# Varying a minibinder against a GNAT-family acetyltransferase

The target is an acetyltransferase of the GNAT family from Seinonella peptonophila, and the sequence used here may be a single domain of the protein.

Target sequence: MRLRSVQEHPEAFIPTIEELDDQKYMEMTVRIKPTDLSWFLGAFENGELVGAMSWKREEPAKLQHKSHIYGVYVVPEARRKGIGRALLEHLISRVKKVAGVEQILLTVANSNPAKSLYLQCGFISYGYEKKSLKIGEAYVDGVLMVLFLKD

The site centers on a target strand running from S38 to F44, rich in aromatic and aliphatic residues, and on the turn that follows it through G47 and E48. A helix bearing H90 and R94 lies alongside, and loops around I14 and P34 border the site.

The binder is a 91-residue minibinder that starts from this sequence: GKEFTVKANTKSGNEATGTTKEGETIKFTIEEEEDNEKDEVELEVEVDKDGNVKPLKFRSKKDKPVEFLIAAPNKDGIKYFRFILIPIKKQ

Predicted starting complex, target first:
């Protein structure tokens, strides 16, 4: 269950109080900040947010070869303009530059047409999770997908 | 929520500041500015009750992504937010 329910709480053991009073201190702080492990990507058209995608690296040392995409959304009126692909391609390009990250994982609703986009970008399905999400009294099944970044 | 607009391109390592409607100061760092003698970026964010920052509007004169590191104070110290904001050209 570890792949889906990351039980690692938020960056609780990373310092939460940081000062911006000199450059030397800021440089040290940046090296340990939680934001070095997670990103928000936003696509803006004519000043407006039209798509978003978030990325998070696994925090435990033994899992830091793994990362996840989550929070993917493209507004309906922008879905046929390639914004989801642009976000995904840009995210993959940046993650490839992060030393030690070897995989990007995601879960996508079984009925979500974005599955074809992920397949076209090299993701493969490795599992099916019944009742992956509970929304009110209804459930949504999920497809577990992975992109291996080497070769 | 709280909103502000910032024009970013300072001499001190691409730092800029904005002010919420409640008068709180939020600092921005633009990490990929190389040569921007007049590079202006418009960023509007929403800050929720817990001090989380969400970008709402973004404009840039450049055709490439702009990365923001935002330092926002909250009750537990300073929270940092990393945003990679991508201007999409019109058709």
């Amino acid at each position: 269950m570890r792949l889906r329910s990351v039980q690692e709480h938020p960056e609780a053991f990373i310092p939460t109080i940081e000062e911006l009073d000199d450059q030397k201190y800021m440089e040290m702080t940046v090296r340990i900040k939680p934001t070095d492990l997670s990103w928000f990507l936003g696509a803006f058209e004519n000043g407006e947010l039209v798509g978003a995608m978030s990325w998070k690296r696994e925090e435990p040392a033994k899992l830091q070869h793994k990362s996840h995409i989550y929070g993917v959304y493209v507004v309906p009126e922008a879905r046929r303009k390639g914004i989801g692909r642009a976000l995904l391609e840009h995210l993959i390009s940046r993650v490839k530059k992060v030393a030690g990250v070897e995989q990007i994982l995601l879960t996508v609703a079984n009925s979500n047409p974005a599955k074809s986009l992920y397949l076209q970008c090299g993701f493969i399905s490795y599992g099916y999770e019944k009742k992956s999400l509970k929304i009110g009294e209804a459930y949504v099944d999920g497809v577990l997908m992975v992109l291996f970044l080497k070769d | 929520g709280k909103e502000f607009t910032v024009k970013a391109n300072t001499k001190s390592g691409n730092e800029a500041t904005g002010t919420t409607k409640e008068g709180e100061t939020i600092k921005f760092t633009i990490e990929e500015e190389e040569d921007n003698e007049k590079d202006e970026v418009e960023l509007e964010v929403e800050v929720d009750k817990d001090g989380n920052v969400k970008p709402l509007k973004f404009r840039s004169k450049k055709d490439k992504p702009v990365e923001f590191l935002i330092a926002a104070p909250n009750k537990d110290g300073i929270k940092y937010f990393r945003f990679i904001l991508i201007p999409i050209k019109k058709q």

Its seventh strand pairs with the target strand through backbone hydrogen bonds, while its fifth strand reaches the target's F44 and G47. All structures and outcomes here are computed, and no affinity has been measured. Each variant carries one swap and is compared with the parent, the leading design at that point.

## 1. E15R

E15R is a large predicted loss, and the starting design remains the parent. Binder E15 sits on strand 2 and has no consistent contact with the target, yet with arginine there the complex cannot be modelled reliably. The charge reversal might disturb the binder's own sheet or its overall electrostatics, but the contacts offer no explanation.

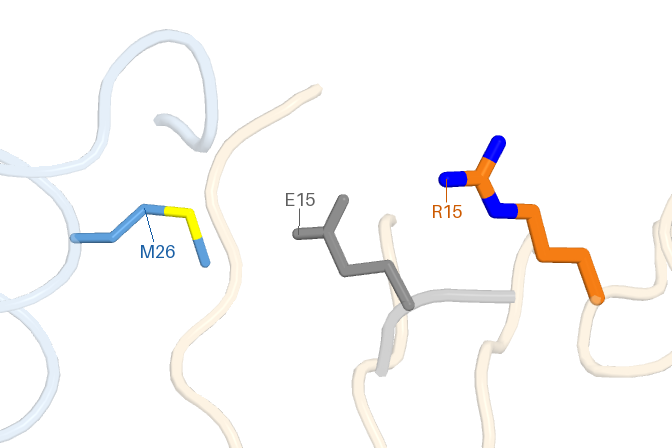
E15R laid onto the parent's pose near target M26, with the old side chain in gray, the new one in orange and target residues in blue. In every panel, a dashed line is a polar contact in that particular model; the discussion ignores those that don't recur across predictions.

## 2. K57E

Swapping binder K57 for glutamate gives a poorer predicted binder, so the lysine stays. From strand 5, it grazes the target's F44, G47 and E48, whereas the glutamate keeps no regular contact. The binder also moves, bringing its R82 close to the like charge of target R94. An acid near target E48 could be unwelcome in this parent, though its effect cannot be separated from that of the movement.

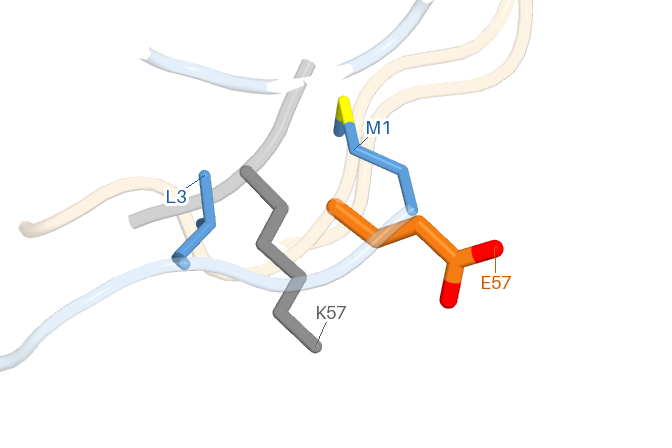
K57E with the old binder laid onto the new pose, shown with target M1 and L3.

## 3. L85I

L85I is predicted to destabilize the complex and is not kept. Binder L85, on strand 7, rests against both F40 and F44 of the target. Isoleucine holds on to F44 alone, and although the binder resettles so that its L69 meets target P34, the trade is unfavorable. Leucine branches farther from the backbone than isoleucine does, which probably lets it span the two rings.

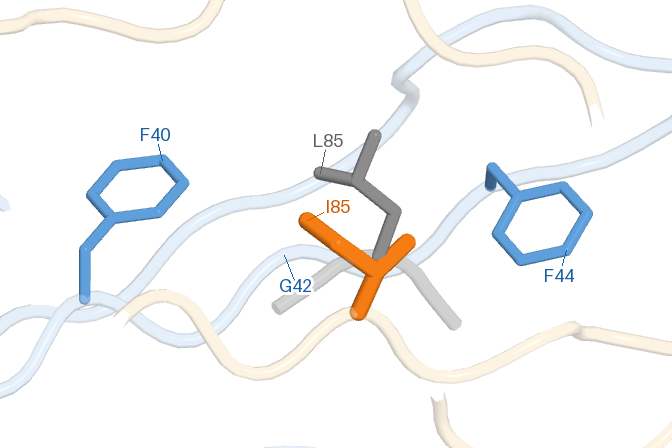
L85I beside target F40, G42 and F44.

## 4. I86V

The I86V variant is a much poorer predicted binder and is dropped. Binder I86 forms backbone hydrogen bonds with target G42 and F44 and lays its side chain against target H90. With valine, the binder has no dependable placement. Valine suits a strand and offers the same backbone groups, so the missing carbon is the likely cause, perhaps because it is needed to reach the target helix.

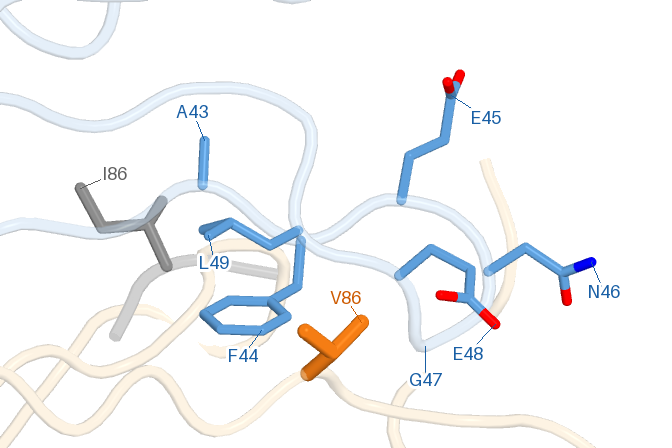
I86V laid onto the parent's pose, with the target segment from A43 to L49.

## 5. Y80P

Proline in place of binder Y80 brings a large predicted loss, leaving the parent unchanged. The tyrosine, on strand 7, leans on target K33, while the variant yields no trustworthy complex. Proline removes the broad aromatic surface, and it also lacks an amide hydrogen and restricts the backbone in a way that strands tolerate badly. This swap alone cannot tell those effects apart.

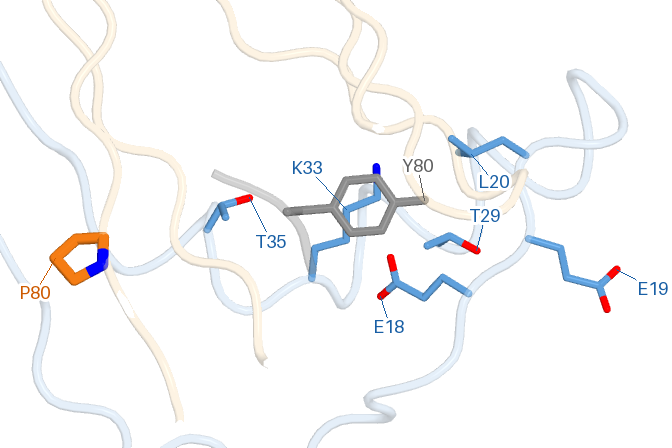
Y80P laid onto the parent's pose, with target residues including L20, K33 and T35.

## 6. R59Y

R59Y is a predicted gain and becomes the new parent. Binder R59, on strand 5, only brushes target G47, and the tyrosine makes no lasting target contact at all, so the contacts at this position do not account for the result. The binder does settle differently. Tyrosine is a good strand former and may steady the sheet, which would be an indirect benefit.

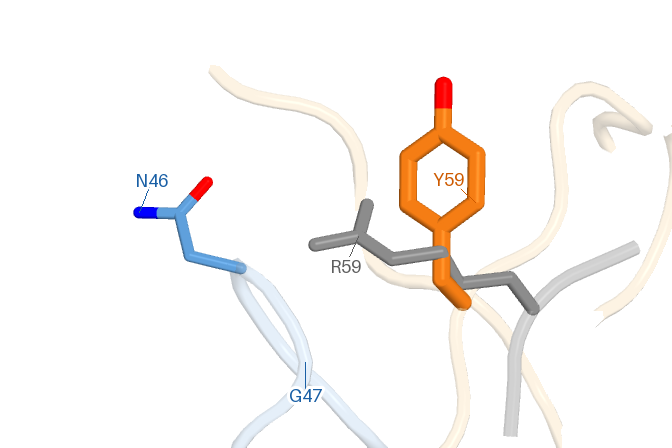
R59Y near target N46 and G47.

## 7. Y80M

Y80M is predicted to destabilize the complex severely, and tyrosine is retained. In the current parent, binder Y80 lies against target P34 and T35. With methionine, the docking becomes uncertain. Methionine is hydrophobic and leaves the backbone free, so proline's backbone constraints cannot be the whole story at this position. Both replacements remove the phenol ring, suggesting that its flat, rigid shape matters against this target loop.

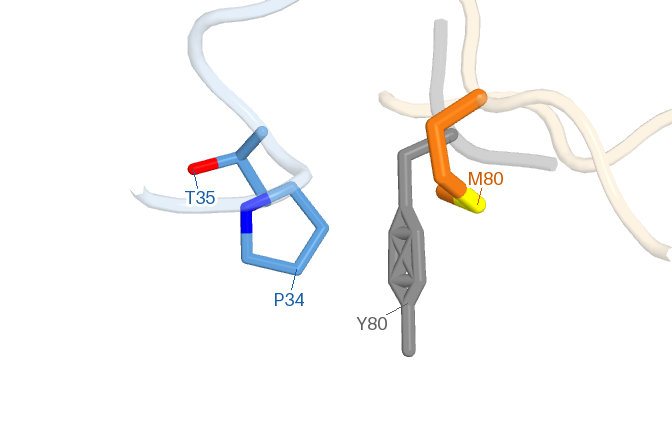
Y80M laid onto the parent's pose beside target P34 and T35.

## 8. I84A

Cutting binder I84 back to alanine makes a far poorer predicted binder, which is discarded. The isoleucine sits in the middle of the paired strand, hydrogen bonding through its backbone to target F40 and G42 while its side chain meets target W39, L41 and R94. The alanine variant has no well-defined binding position. A methyl group probably leaves this largely hydrophobic recess unfilled, and alanine is also a weaker strand former.

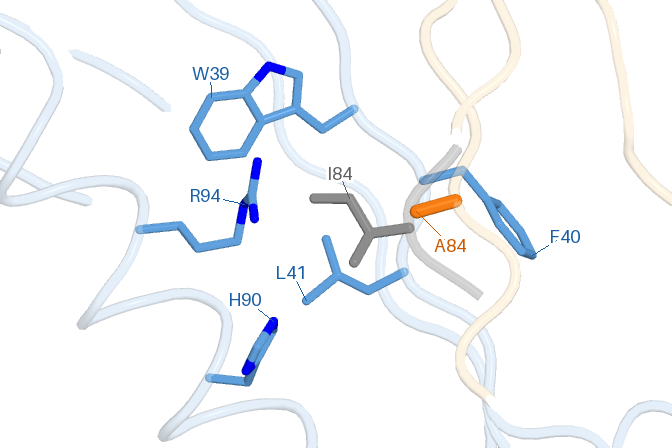
I84A laid onto the parent's pose among target W39, F40, L41, H90 and R94.

## 9. R82H

R82H leaves predicted binding about level, so the parent keeps arginine. Binder R82, on strand 7, hydrogen bonds to target T35 and its backbone, lies against target W39 and pairs with the backbone of target F40, but it is also close to the positive charge of target R94.

In a shifted complex, histidine keeps the backbone bonds to T35 and F40 and the contact with W39. It avoids the like-charge approach and trades the other T35 hydrogen bond for one to W39, while also resting against T35. These changes appear to balance.

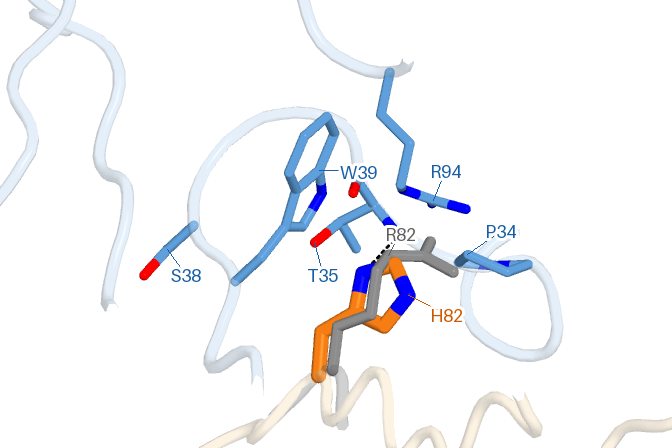
R82H with the old binder laid onto the new pose, near target T35, W39 and R94.

## 10. I88V

A large predicted loss follows from I88V, and it is not carried forward. Binder I88 is in the loop just beyond strand 7, where it covers target A43, F44 and E45 and forms a backbone hydrogen bond with F44. The valine variant cannot be placed with any certainty. As at binder position 86, one carbon makes a marked difference, plausibly because the longer side chain helps secure this end of the strand pairing.

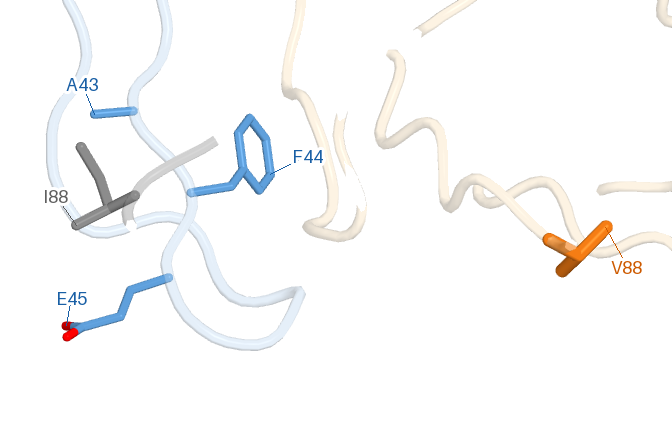
I88V laid onto the parent's pose beside target A43, F44 and E45.

## 11. K57Y

K57Y is neither a predicted gain nor a loss, and the parent stands. In this parent, binder K57 forms a salt bridge with target E48. Tyrosine gives that up and rests on target G47, while binder I84 loses touch with target R94. The salt bridge therefore looks dispensable, as exposed ion pairs often are, or else the ring's contact with the glycine compensates for it.

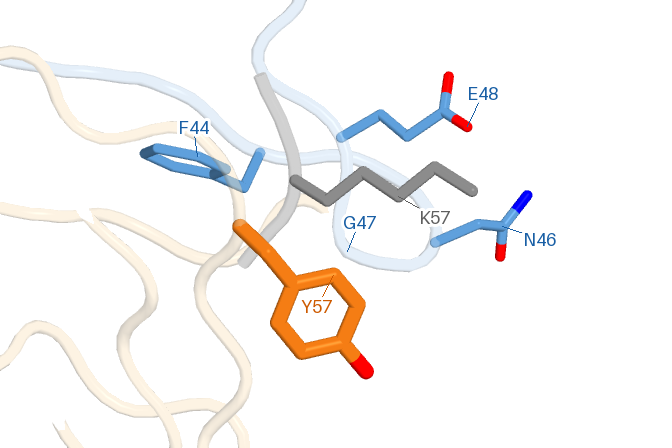
K57Y near target F44, N46, G47 and E48.

## 12. N36G

N36G is predicted to stabilize the complex and is adopted, joining R59Y in the parent. Binder position 36 is in a loop, and neither residue there engages the target in a sustained way. The binder shifts and its I88 loses contact with target E45, none of which explains the improvement. Glycine can adopt backbone angles that other residues find costly, so it may ease the loop.

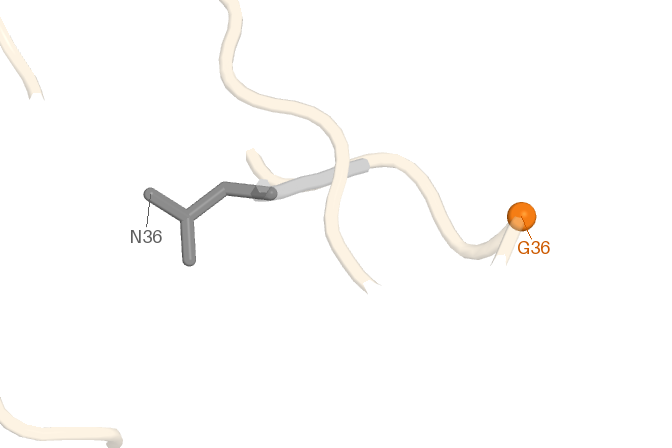
N36G with the old binder laid onto the new pose and no target residue close enough to be drawn.

## 13. K57E

On the parent carrying R59Y and N36G, K57E makes little predicted difference and is not kept. The binder's lysine skims target F44, G47 and E48, and the glutamate skims only F44 and G47. As the binder adjusts, its Y59 meets target N46 and G47 and its I88 regains target E45, while its R82 stops resting against target T35.

The same swap is a predicted loss in the starting design. The new contacts may offset it here, and with the neutral tyrosine result, this suggests that the need for lysine depends on its surroundings.

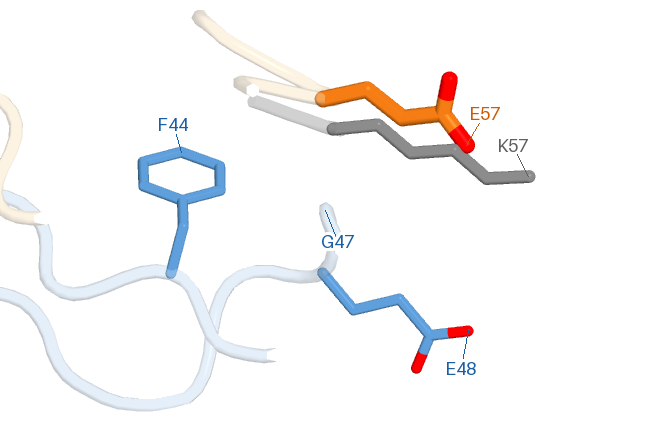
K57E near target F44, G47 and E48.

## 14. I84F

With I84F, the predicted stability of the complex is essentially unchanged, and isoleucine stays. Binder I84 here touches target W39 and L41. Phenylalanine preserves those contacts and the backbone bonds to target F40 and G42, and extends to target H90 and R94. Binder I88 also picks up target I83. Taken with the alanine variant, this suggests that the recess needs a substantial hydrophobic group, but that bulk beyond isoleucine adds little.

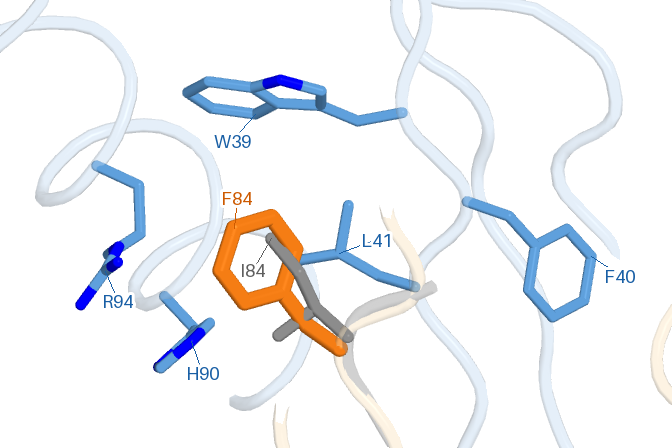
I84F among target W39, F40, L41, H90 and R94.

## 15. F81E

F81E gives a better predicted binder and takes over as the parent. Binder F81, on strand 7, makes only glancing contact with target S38, whereas the glutamate sits against both S38 and W39. The binder shifts as well, bringing its K57 against target E48. The glutamate forms no identified salt bridge, so the benefit may come from fit: a slimmer, flexible, polar side chain could let this part of the strand lie closer to the target.

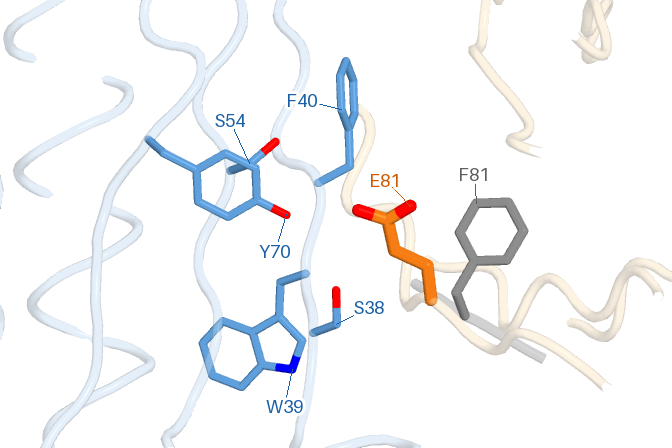
F81E near target S38, W39, F40, S54 and Y70.

## 16. A72V

The predicted effect of A72V is neutral, and the parent keeps alanine. Binder position 72 is on strand 6, and neither side chain makes a persistent contact with the target. Valine's extra bulk seems to be accommodated without adding to the interface.

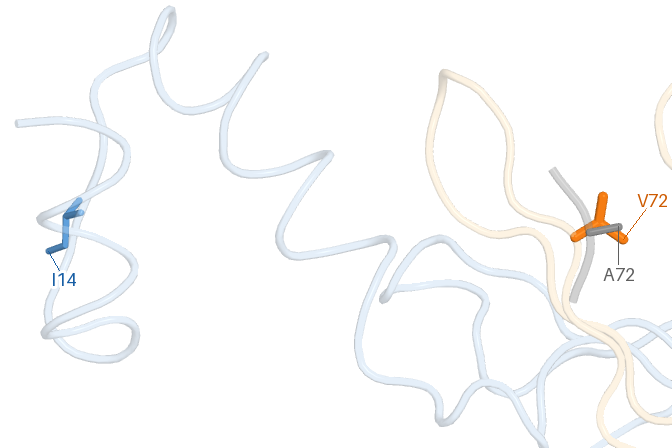
A72V with target I14 nearby.

## 17. E46K

E46K is about as good a predicted binder as the parent, which is retained. Binder E46 lies on strand 4, and neither it nor the lysine holds a target contact, although the binder moves. Unlike the reversal at binder E15, this one is tolerated, so a lack of contacts does not by itself tell us how a charge swap will fare.

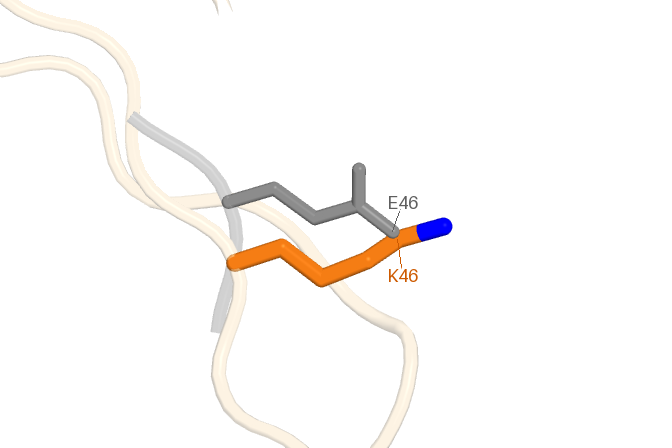
E46K, with no target residue close enough to be drawn.

## The resulting design

The best design overall is variant 15, which combines R59Y, N36G and F81E. It is a far better predicted binder than the starting design, and its interface is modelled with confidence.

Final sequence: GKEFTVKANTKSGNEATGTTKEGETIKFTIEEEEDGEKDEVELEVEVDKDGNVKPLKFYSKKDKPVEFLIAAPNKDGIKYERFILIPIKKQ

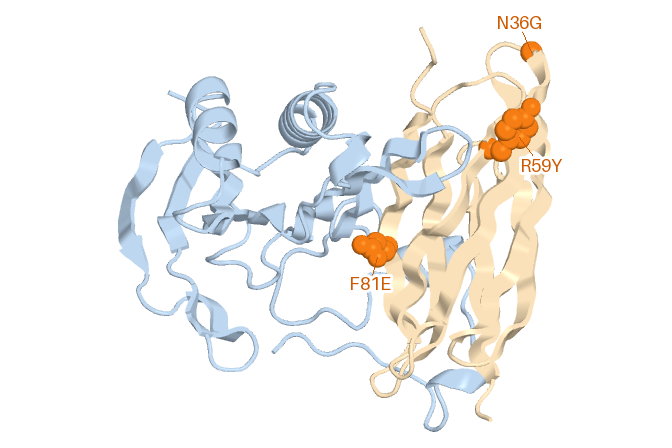
The whole final complex, with the target in pale blue, the binder in pale orange and the side chains that differ from the start as orange spheres.

## What this target wants from a binder

The predictions favor a binder strand that extends the target's sheet, with binder R82, I84, I86 and I88 hydrogen bonding to the target backbone from S38 to F44. Closely fitting hydrophobic side chains support that pairing. Position 84 takes isoleucine or phenylalanine against target W39 and L41, while 86 and 88 favor isoleucine against target H90 and A43/F44, respectively. On the other face, leucine at 85 spans target F40 and F44, a patch also covered by binder P55, F58 and F83.

Toward the other end of the strand, the predictions favor tyrosine at binder position 80 against the target's P34 loop, glutamate over phenylalanine at 81, and a hydrogen-bonding arginine or histidine at 82. Binder E67 and K57 form salt bridges with target R94 and E48, though E67 is untested and K57 is replaceable in later parents. Tyrosine at 59 and glycine at 36 are also favored, apparently for indirect reasons.

The swaps to avoid, on these predictions, are those that shrink binder I84, I86 or I88, move the branch of L85, remove the ring of Y80 or put arginine at 15. Along the paired strand, even a conservative swap can carry a large predicted loss.